A lone aspartate sat on a loop at the edge of this site on the REDY-like protein HapK, from Alphaproteobacteria. It was the only acidic residue on a largely helical patch rich in alanine, and the binder facing it was a nanobody.

Target sequence: MKFLLVVKLSLSKPFAHWAERFDQHSQARAAAGIEDVFRHPVIGEQAAVYAVRTTTPRAVHDMIYDPAVRGHIEESGFVIGSEQILVCDGEV

Starting nanobody: EVQLQASGGGLVQAGGSLRLSCAASRSLFDFYAVGWYRQAPGKQRELVASILYNGNTYYPDSVKGRFAISRDNAENTVYLQMNSLKPEDTAVYYCNTISFSGRQFWGQGTQVTVSS

Predicted structure:
Amino acid sequence: MKFLLVVKLSLSKPFAHWAERFDQHSQARAAAGIEDVFRHPVIGEQAAVYAVRTTTPRAVHDMIYDPAVRGHIEESGFVIGSEQILVCDGEV
Amino acid sequence: EVQLQASGGGLVQAGGSLRLSCAASRSLFDFYAVGWYRQAPGKQRELVASILYNGNTYYPDSVKGRFAISRDNAENTVYLQMNSLKPEDTAVYYCNTISFSGRQFWGQGTQVTVSS
């Protein structure tokens, strides 16, 4: 079953800075079975929302908290721990 | 910043097997992921197997159960065991590495041709 994960997160840096780094990591997510869908700034706050598809929702959480990539995630402005994750049916 | 050399391609009958090798010029521990991709004429390059630094593997449905990726860290070499080959598997196969920052490095391709 494919899931759609919608993630909202707070940013310590502008959206464009985060989005560039998010996009740079797209192939690493793909190698882990995570397919990018969209990413957008949130109007009225320094935050982003993005969505991915995967058969393994745990892989998304595990990548966010993976110490091997933590420096990259922090440098992007992703405020770790601020994320809100919705796990949705990705087949409808 | 890494040289990748893929080898082991060739002509094989449908139902047969091949083992591809990808030798890296530096330690595989330097990379987040190592993967095998293929490109048939007129088609986009597609991932067929990956192995992450922590040993986790991923396969798309088209090859799951038929292909197996593995690595030999002492030899800095990644393998793709391809079993139950079909004519649809005919393509140029490439290996790549992905750094912890998401940067990709590509090797030269090796041709796999599966005859009916």

Residues are numbered sequentially along each chain, not by an antibody scheme. Every structure and outcome here was computed, and none was tested in the laboratory.

That aspartate, the target's Asp66, began with a hydrogen bond from the nanobody's Tyr53. The rest of CDR2 lay along target residues Ala31 to Gly33, while CDR1 and CDR3 met the surface around the target's Ala28 and Ala68. Each variant was built on the parent, meaning the best design up to that point.

## Variant 1

We changed Tyr58 to Gln, Gly102 to Thr and Gln104 to Asn. Tyr58 had rested on the target's Gly33, Gly102 had grazed Gln24 and His25, and Gln104 had leaned on Gln27. Predicted affinity was far lower, and no reliable binding mode emerged. Glycine leaves backbone exposed for a flat ring to cover, so losing the tyrosine may have contributed.

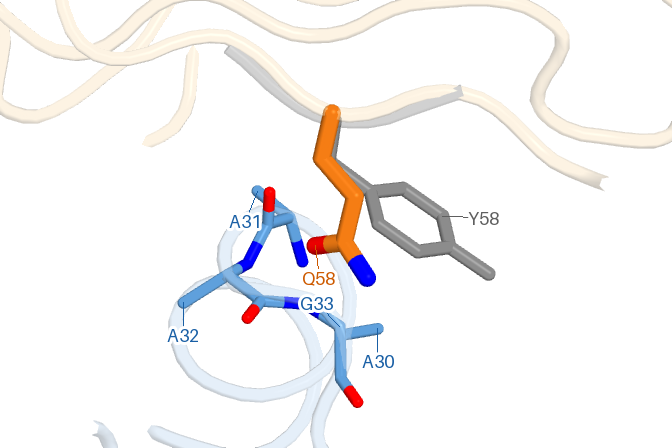
Tyr58 to Gln near target Ala30 to Gly33, overlaid on the parent's pose, with the old side chain gray, the new one orange and target residues blue. Throughout, dashed lines are the polar contacts of just the one model drawn; the discussion ignores those that don't recur across predictions.

## Variant 2

Next came Tyr32 to Arg, Ser50 to Phe and Gly102 to Thr. In CDR1, Tyr32 had covered the target's Ala28, Met63 and Val69, while Ser50 in CDR2 had hydrogen-bonded to the backbone of Ala31. The combination was expected to hurt badly, and its placement was uncertain. Arginine probably suited that nonpolar patch poorly, and phenylalanine could not supply serine's hydroxyl.

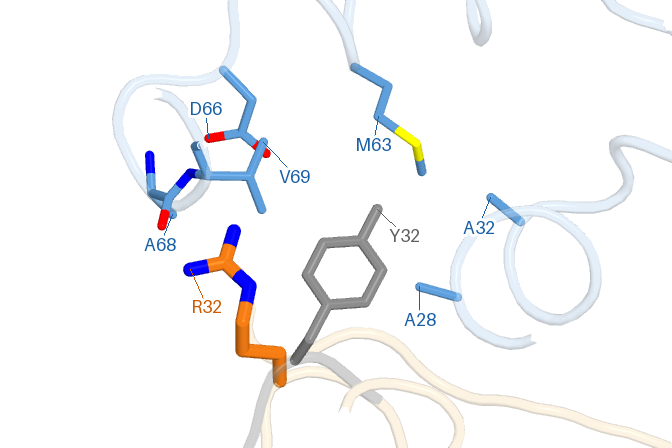
Tyr32 to Arg, overlaid on the parent's pose near target Ala28, Met63 and Val69.

## Variant 3

This variant combined Tyr58 to Phe, Phe100 to Asn and Ser101 to Gly. Phe100 in CDR3 had touched the target's Ala68 and bonded through its backbone to His25, with Ser101 brushing Gln24, His25 and His72. The set was predicted to be strongly deleterious, without a dependable pose. Position 58 kept its ring, so suspicion fell more on the smaller, more flexible CDR3.

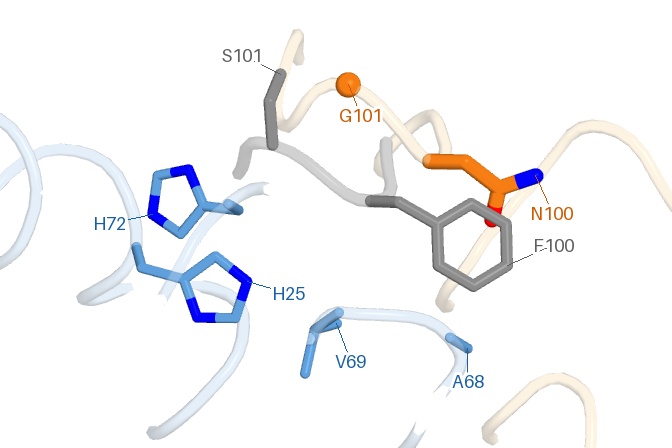
Phe100 to Asn and Ser101 to Gly, overlaid on the parent's pose near target His25, Ala68 and His72.

## Variant 4

Here the substitutions were Ser50 to Arg, Leu52 to Ser and Gln104 to Lys. Ser50 and Leu52 had both lain against the target's Ala31, with Leu52 also reaching Ala32. A much weaker binder was expected, and it could not be placed convincingly. Alanines offer little to charged or polar side chains, and arginine may have been too bulky so near the target's backbone.

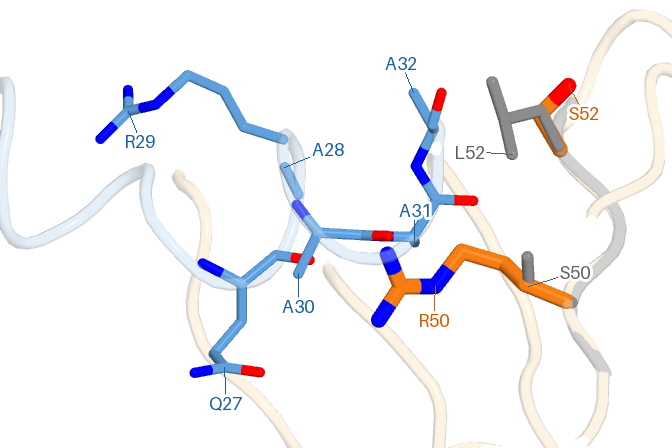
Ser50 to Arg and Leu52 to Ser, overlaid on the parent's pose along target Gln27 to Ala32.

## Variant 5

We paired Tyr32 to Arg with Tyr53 to Gly and Gly102 to Leu. Besides its hydrogen bond, Tyr53 had pressed against the target's Asp66 and Ala68. These changes were predicted to destabilize the complex severely, leaving its geometry unresolved. Removing both tyrosines could have explained that, so the leucine could not be judged.

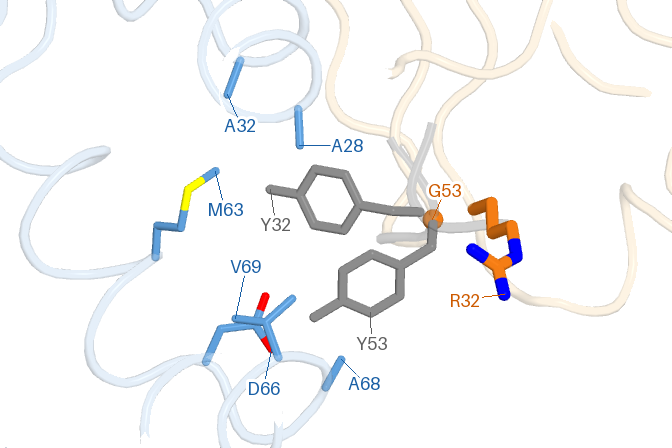
Tyr32 to Arg and Tyr53 to Gly, overlaid on the parent's pose near target Met63, Asp66 and Ala68.

## Variant 6

Ala33 to Pro came with Tyr53 to His and Ser101 to Lys. The nanobody's Ala33 had only skimmed the target's Ala31, whereas Tyr53 had held Asp66. Predicted affinity fell steeply, with no trustworthy pose. Histidine may have been too short to replace the tyrosine's hydrogen bond, or proline may have distorted CDR1.

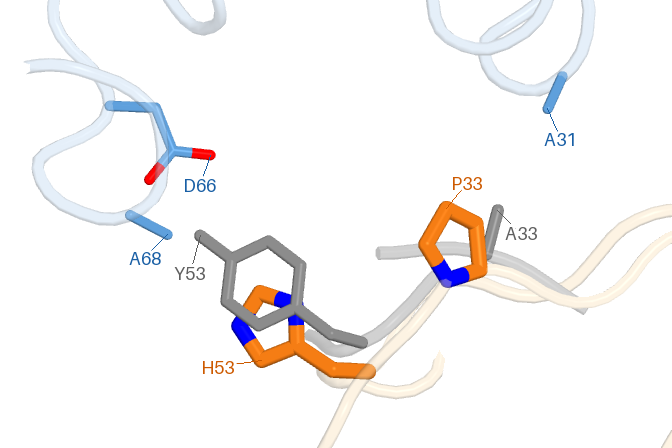
Tyr53 to His and Ala33 to Pro, overlaid on the parent's pose near target Ala31, Asp66 and Ala68.

## Variant 7

We then tried Tyr32 to Phe, at the target's Ala28, Met63 and Val69, and Gln104 to Glu, at its Gln27. The pair was expected to hurt greatly, and the binding mode became doubtful. Only a hydroxyl was removed and a negative charge added, and the parent's contacts did not explain so large an effect.

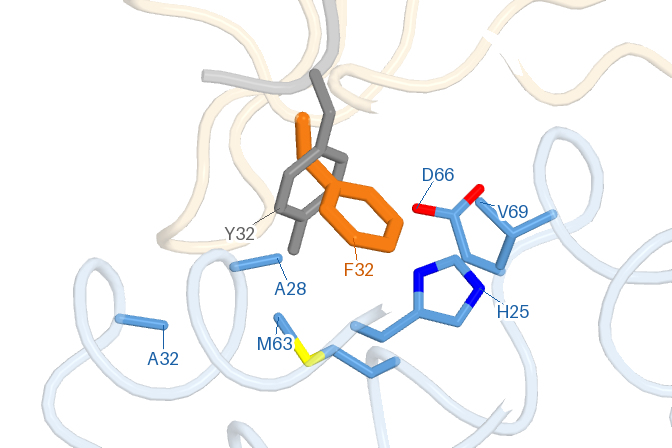
Tyr32 to Phe among target Ala28, Met63, Asp66 and Val69.

## Variant 8

Leu52 to Gln and Tyr53 to Gly altered CDR2 neighbours that had together spanned the target's Ala31, Ala32, Asp66 and Ala68. This was expected to be a far weaker binder, with no clear placement. The loop had probably lost both nonpolar cover for the alanines and its link to the aspartate.

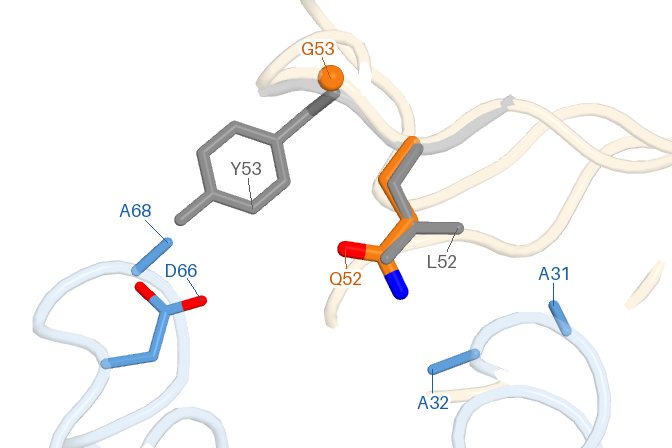
Leu52 to Gln and Tyr53 to Gly, overlaid on the parent's pose near target Ala31, Ala32 and Asp66.

## Variant 9

Tyr58 to Lys and Phe100 to Gly replaced the rings on the target's Gly33 and Ala68, respectively. The prediction was strongly deleterious, and no credible complex formed in the model. Neither new residue offered a broad face to these small target residues, which was a plausible cause.

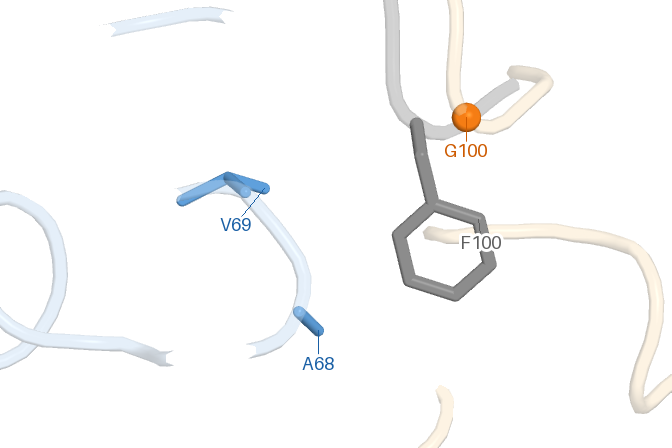
Phe100 to Gly, overlaid on the parent's pose beside target Ala68 and Val69.

## Variant 10

Ser101 to Ala and Gly102 to Leu changed CDR3 positions that had made only glancing contact with the target's Gln24 and His25, and for Ser101 also His72. The pair was predicted to be beneficial, and this variant became the parent.

Leu102 now nestled against the target's His25 and His72, while Ala101 just brushed His72. The nanobody's Phe100 gained a backbone hydrogen bond to His72, its Tyr37 reached Gln27 and its Tyr58 reached Ala32, although Tyr32 left Ala28. Leucine probably filled space that glycine had left empty, but its share could not be separated from the alanine's.

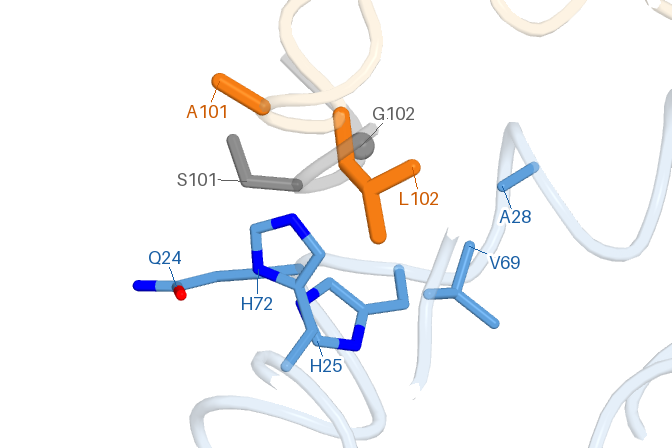
Gly102 to Leu and Ser101 to Ala near target His25, Ala28 and His72.

## Variant 11

On this parent we made Phe100 to Ile and Gln104 to Leu, whose original side chains had touched the target's Ala68 and Gln27. Predicted affinity was much lower. Leu104 still met Gln27, and Ile100 kept the backbone bond to His72 but lost Ala68. The nanobody's Tyr32 gained Ala28 and a hydrogen bond to Asp66, while Tyr37 and Tyr58 gave up their new contacts. Branched isoleucine may have lacked the ring's reach.

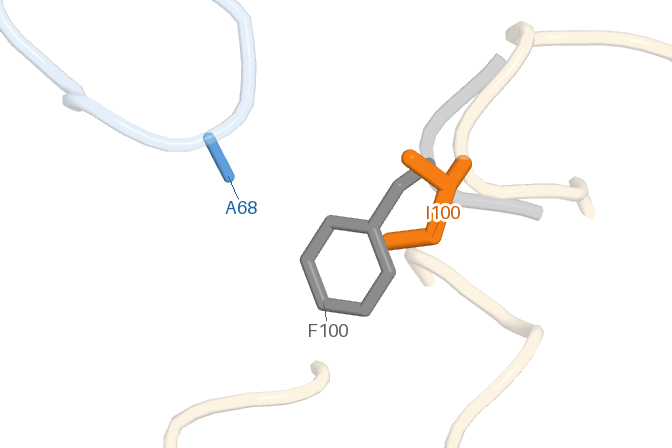
Phe100 to Ile beside target Ala68.

## Variant 12

Ile98 to Val and Gln104 to Pro trimmed CDR3 where both residues had met the target's Gln27, and Ile98 also Ala28. They were predicted to stabilize the complex, and both were carried forward.

Val98 and Pro104 kept those partners. The nanobody's Ala101 settled onto His72, Leu102 moved from His72 to Ala28, and Tyr32 regained Ala28. Phe100's bond to His72 and Tyr58's contact with Ala32 disappeared. A smaller side chain and a stiffer backbone may have seated the loop better against the helix.

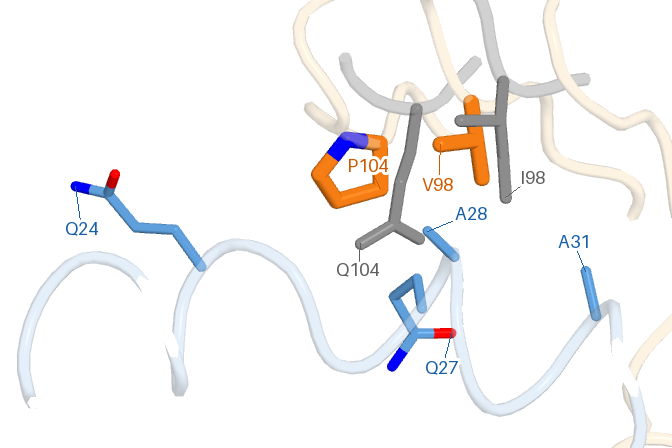
Ile98 to Val and Gln104 to Pro near target Gln27 and Ala28.

## Variant 13

We next changed Phe100 to Tyr, over the target's Ala68, and returned Pro104 to Gln, beside its Gln27. Together they were expected to hurt considerably, and the pose became unreliable. Earlier parents had accommodated Gln104, which pointed toward the added hydroxyl, though losing proline might have mattered alongside Val98.

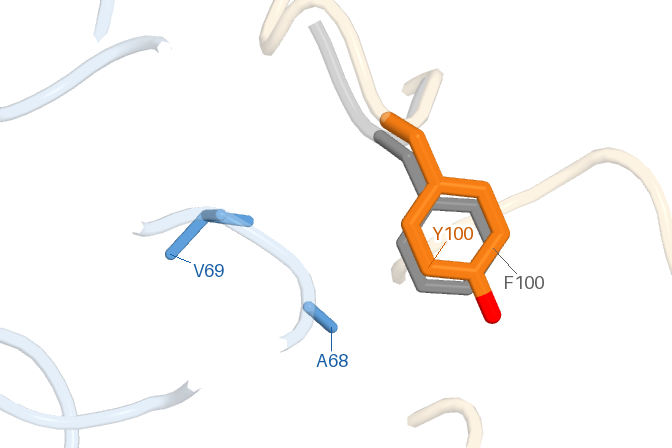
Phe100 to Tyr beside target Ala68 and Val69.

## Variant 14

Phe29 to Ser in CDR1 joined Asn54 to Arg and Asn56 to Ser in CDR2. None of the old residues had touched the target consistently. The result was expected to be a stronger binder and became the parent.

Arg54 formed a salt bridge with the target's Asp66, while neither serine made lasting contact. The nanobody's framework Leu47 reached Ala30, and Leu102 took over Met63 from Tyr32. Pairing opposite charges was the likeliest explanation, although arginine was never tried alone.

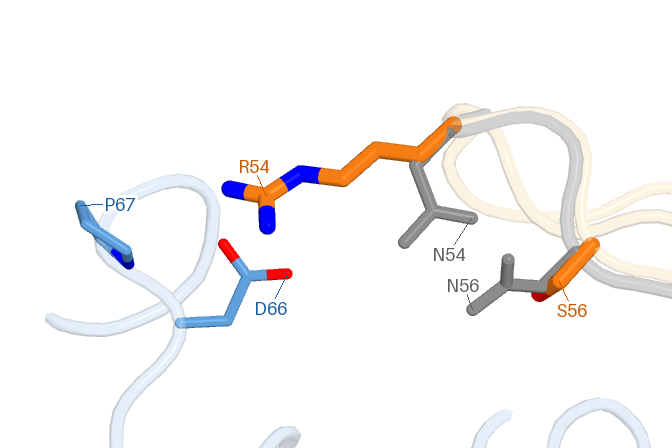
Asn54 to Arg and Asn56 to Ser near target Asp66 and Pro67.

## Variant 15

Tyr32 to Arg, Tyr58 to Ala and Phe100 to Trp replaced the rings lying on the target's Ala28 and Val69, Gly33, and Ala68, respectively. Heavy destabilization of the complex was predicted, with no well-defined pose. Charge on the nonpolar patch, lost cover over Gly33 and an oversized ring were all possible causes.

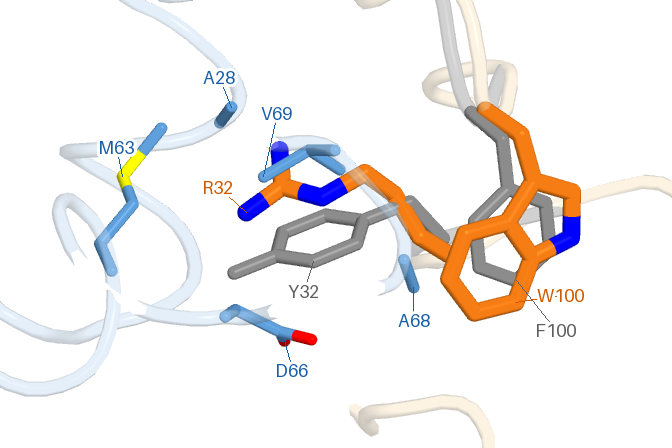
Tyr32 to Arg and Phe100 to Trp, overlaid on the parent's pose near target Ala28, Ala68 and Val69.

## Variant 16

Phe100 to Thr, Ala101 to Pro and Leu102 to Glu rewrote the middle of CDR3. Phe100 had touched the target's Ala68, Ala101 its His72, and Leu102 its His25, Ala28, Met63 and Val69. Predicted affinity dropped sharply, and the nanobody had no convincing position. Burying glutamate in leucine's mostly nonpolar niche would probably have been costly, as might the lost ring or the proline.

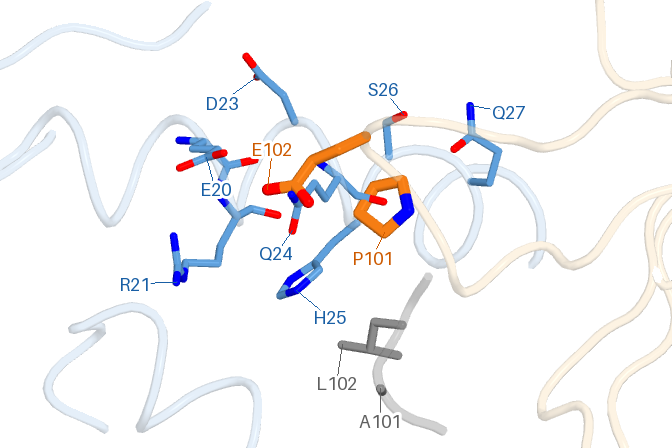
Leu102 to Glu and Ala101 to Pro, overlaid on the parent's pose near target Glu20 to Gln27.

## What the target favored

The best design was variant 14, which also carried the substitutions of variants 10 and 12. Its interface was modelled with confidence, and it was expected to be a far stronger binder than the starting nanobody.

Final nanobody: EVQLQASGGGLVQAGGSLRLSCAASRSLSDFYAVGWYRQAPGKQRELVASILYRGSTYYPDSVKGRFAISRDNAENTVYLQMNSLKPEDTAVYYCNTVSFALRPFWGQGTQVTVSS

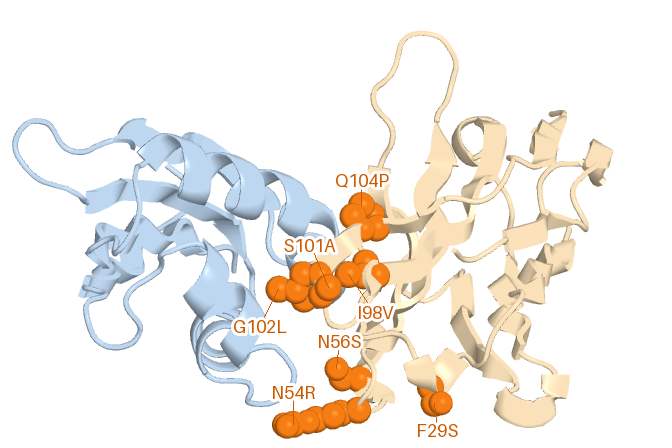
The final complex, with the target pale blue, the nanobody pale orange and side chains that differ from the start as orange spheres.

The predictions favored close nonpolar cover of this site. On the binder, that meant Leu102 against the target's His25, Ala28, Met63 and Val69, and Leu52 over Ala31 and Ala32. Rings served at Tyr32 on Ala28 and Val69, Tyr58 on Gly33, and Phe100 on Ala68. Compact Val98 and Pro104 suited the target's Gln27, as Ala101 suited His72, while the framework's Leu47 and Trp106 met Ala30 and Gln27.

Polar groups were favored where they had a specific partner: the binder's small Ser50 at the backbone of the target's Ala31, and its Tyr53 and positively charged Arg54 at Asp66.

Because substitutions always came in groups, the warnings apply to combinations. The predictions argued against putting charge at binder positions 32 and 102, bulk at 50 or polar side chains at 52, and against replacing the aromatic residues at 32, 53, 58 and 100, even with other rings.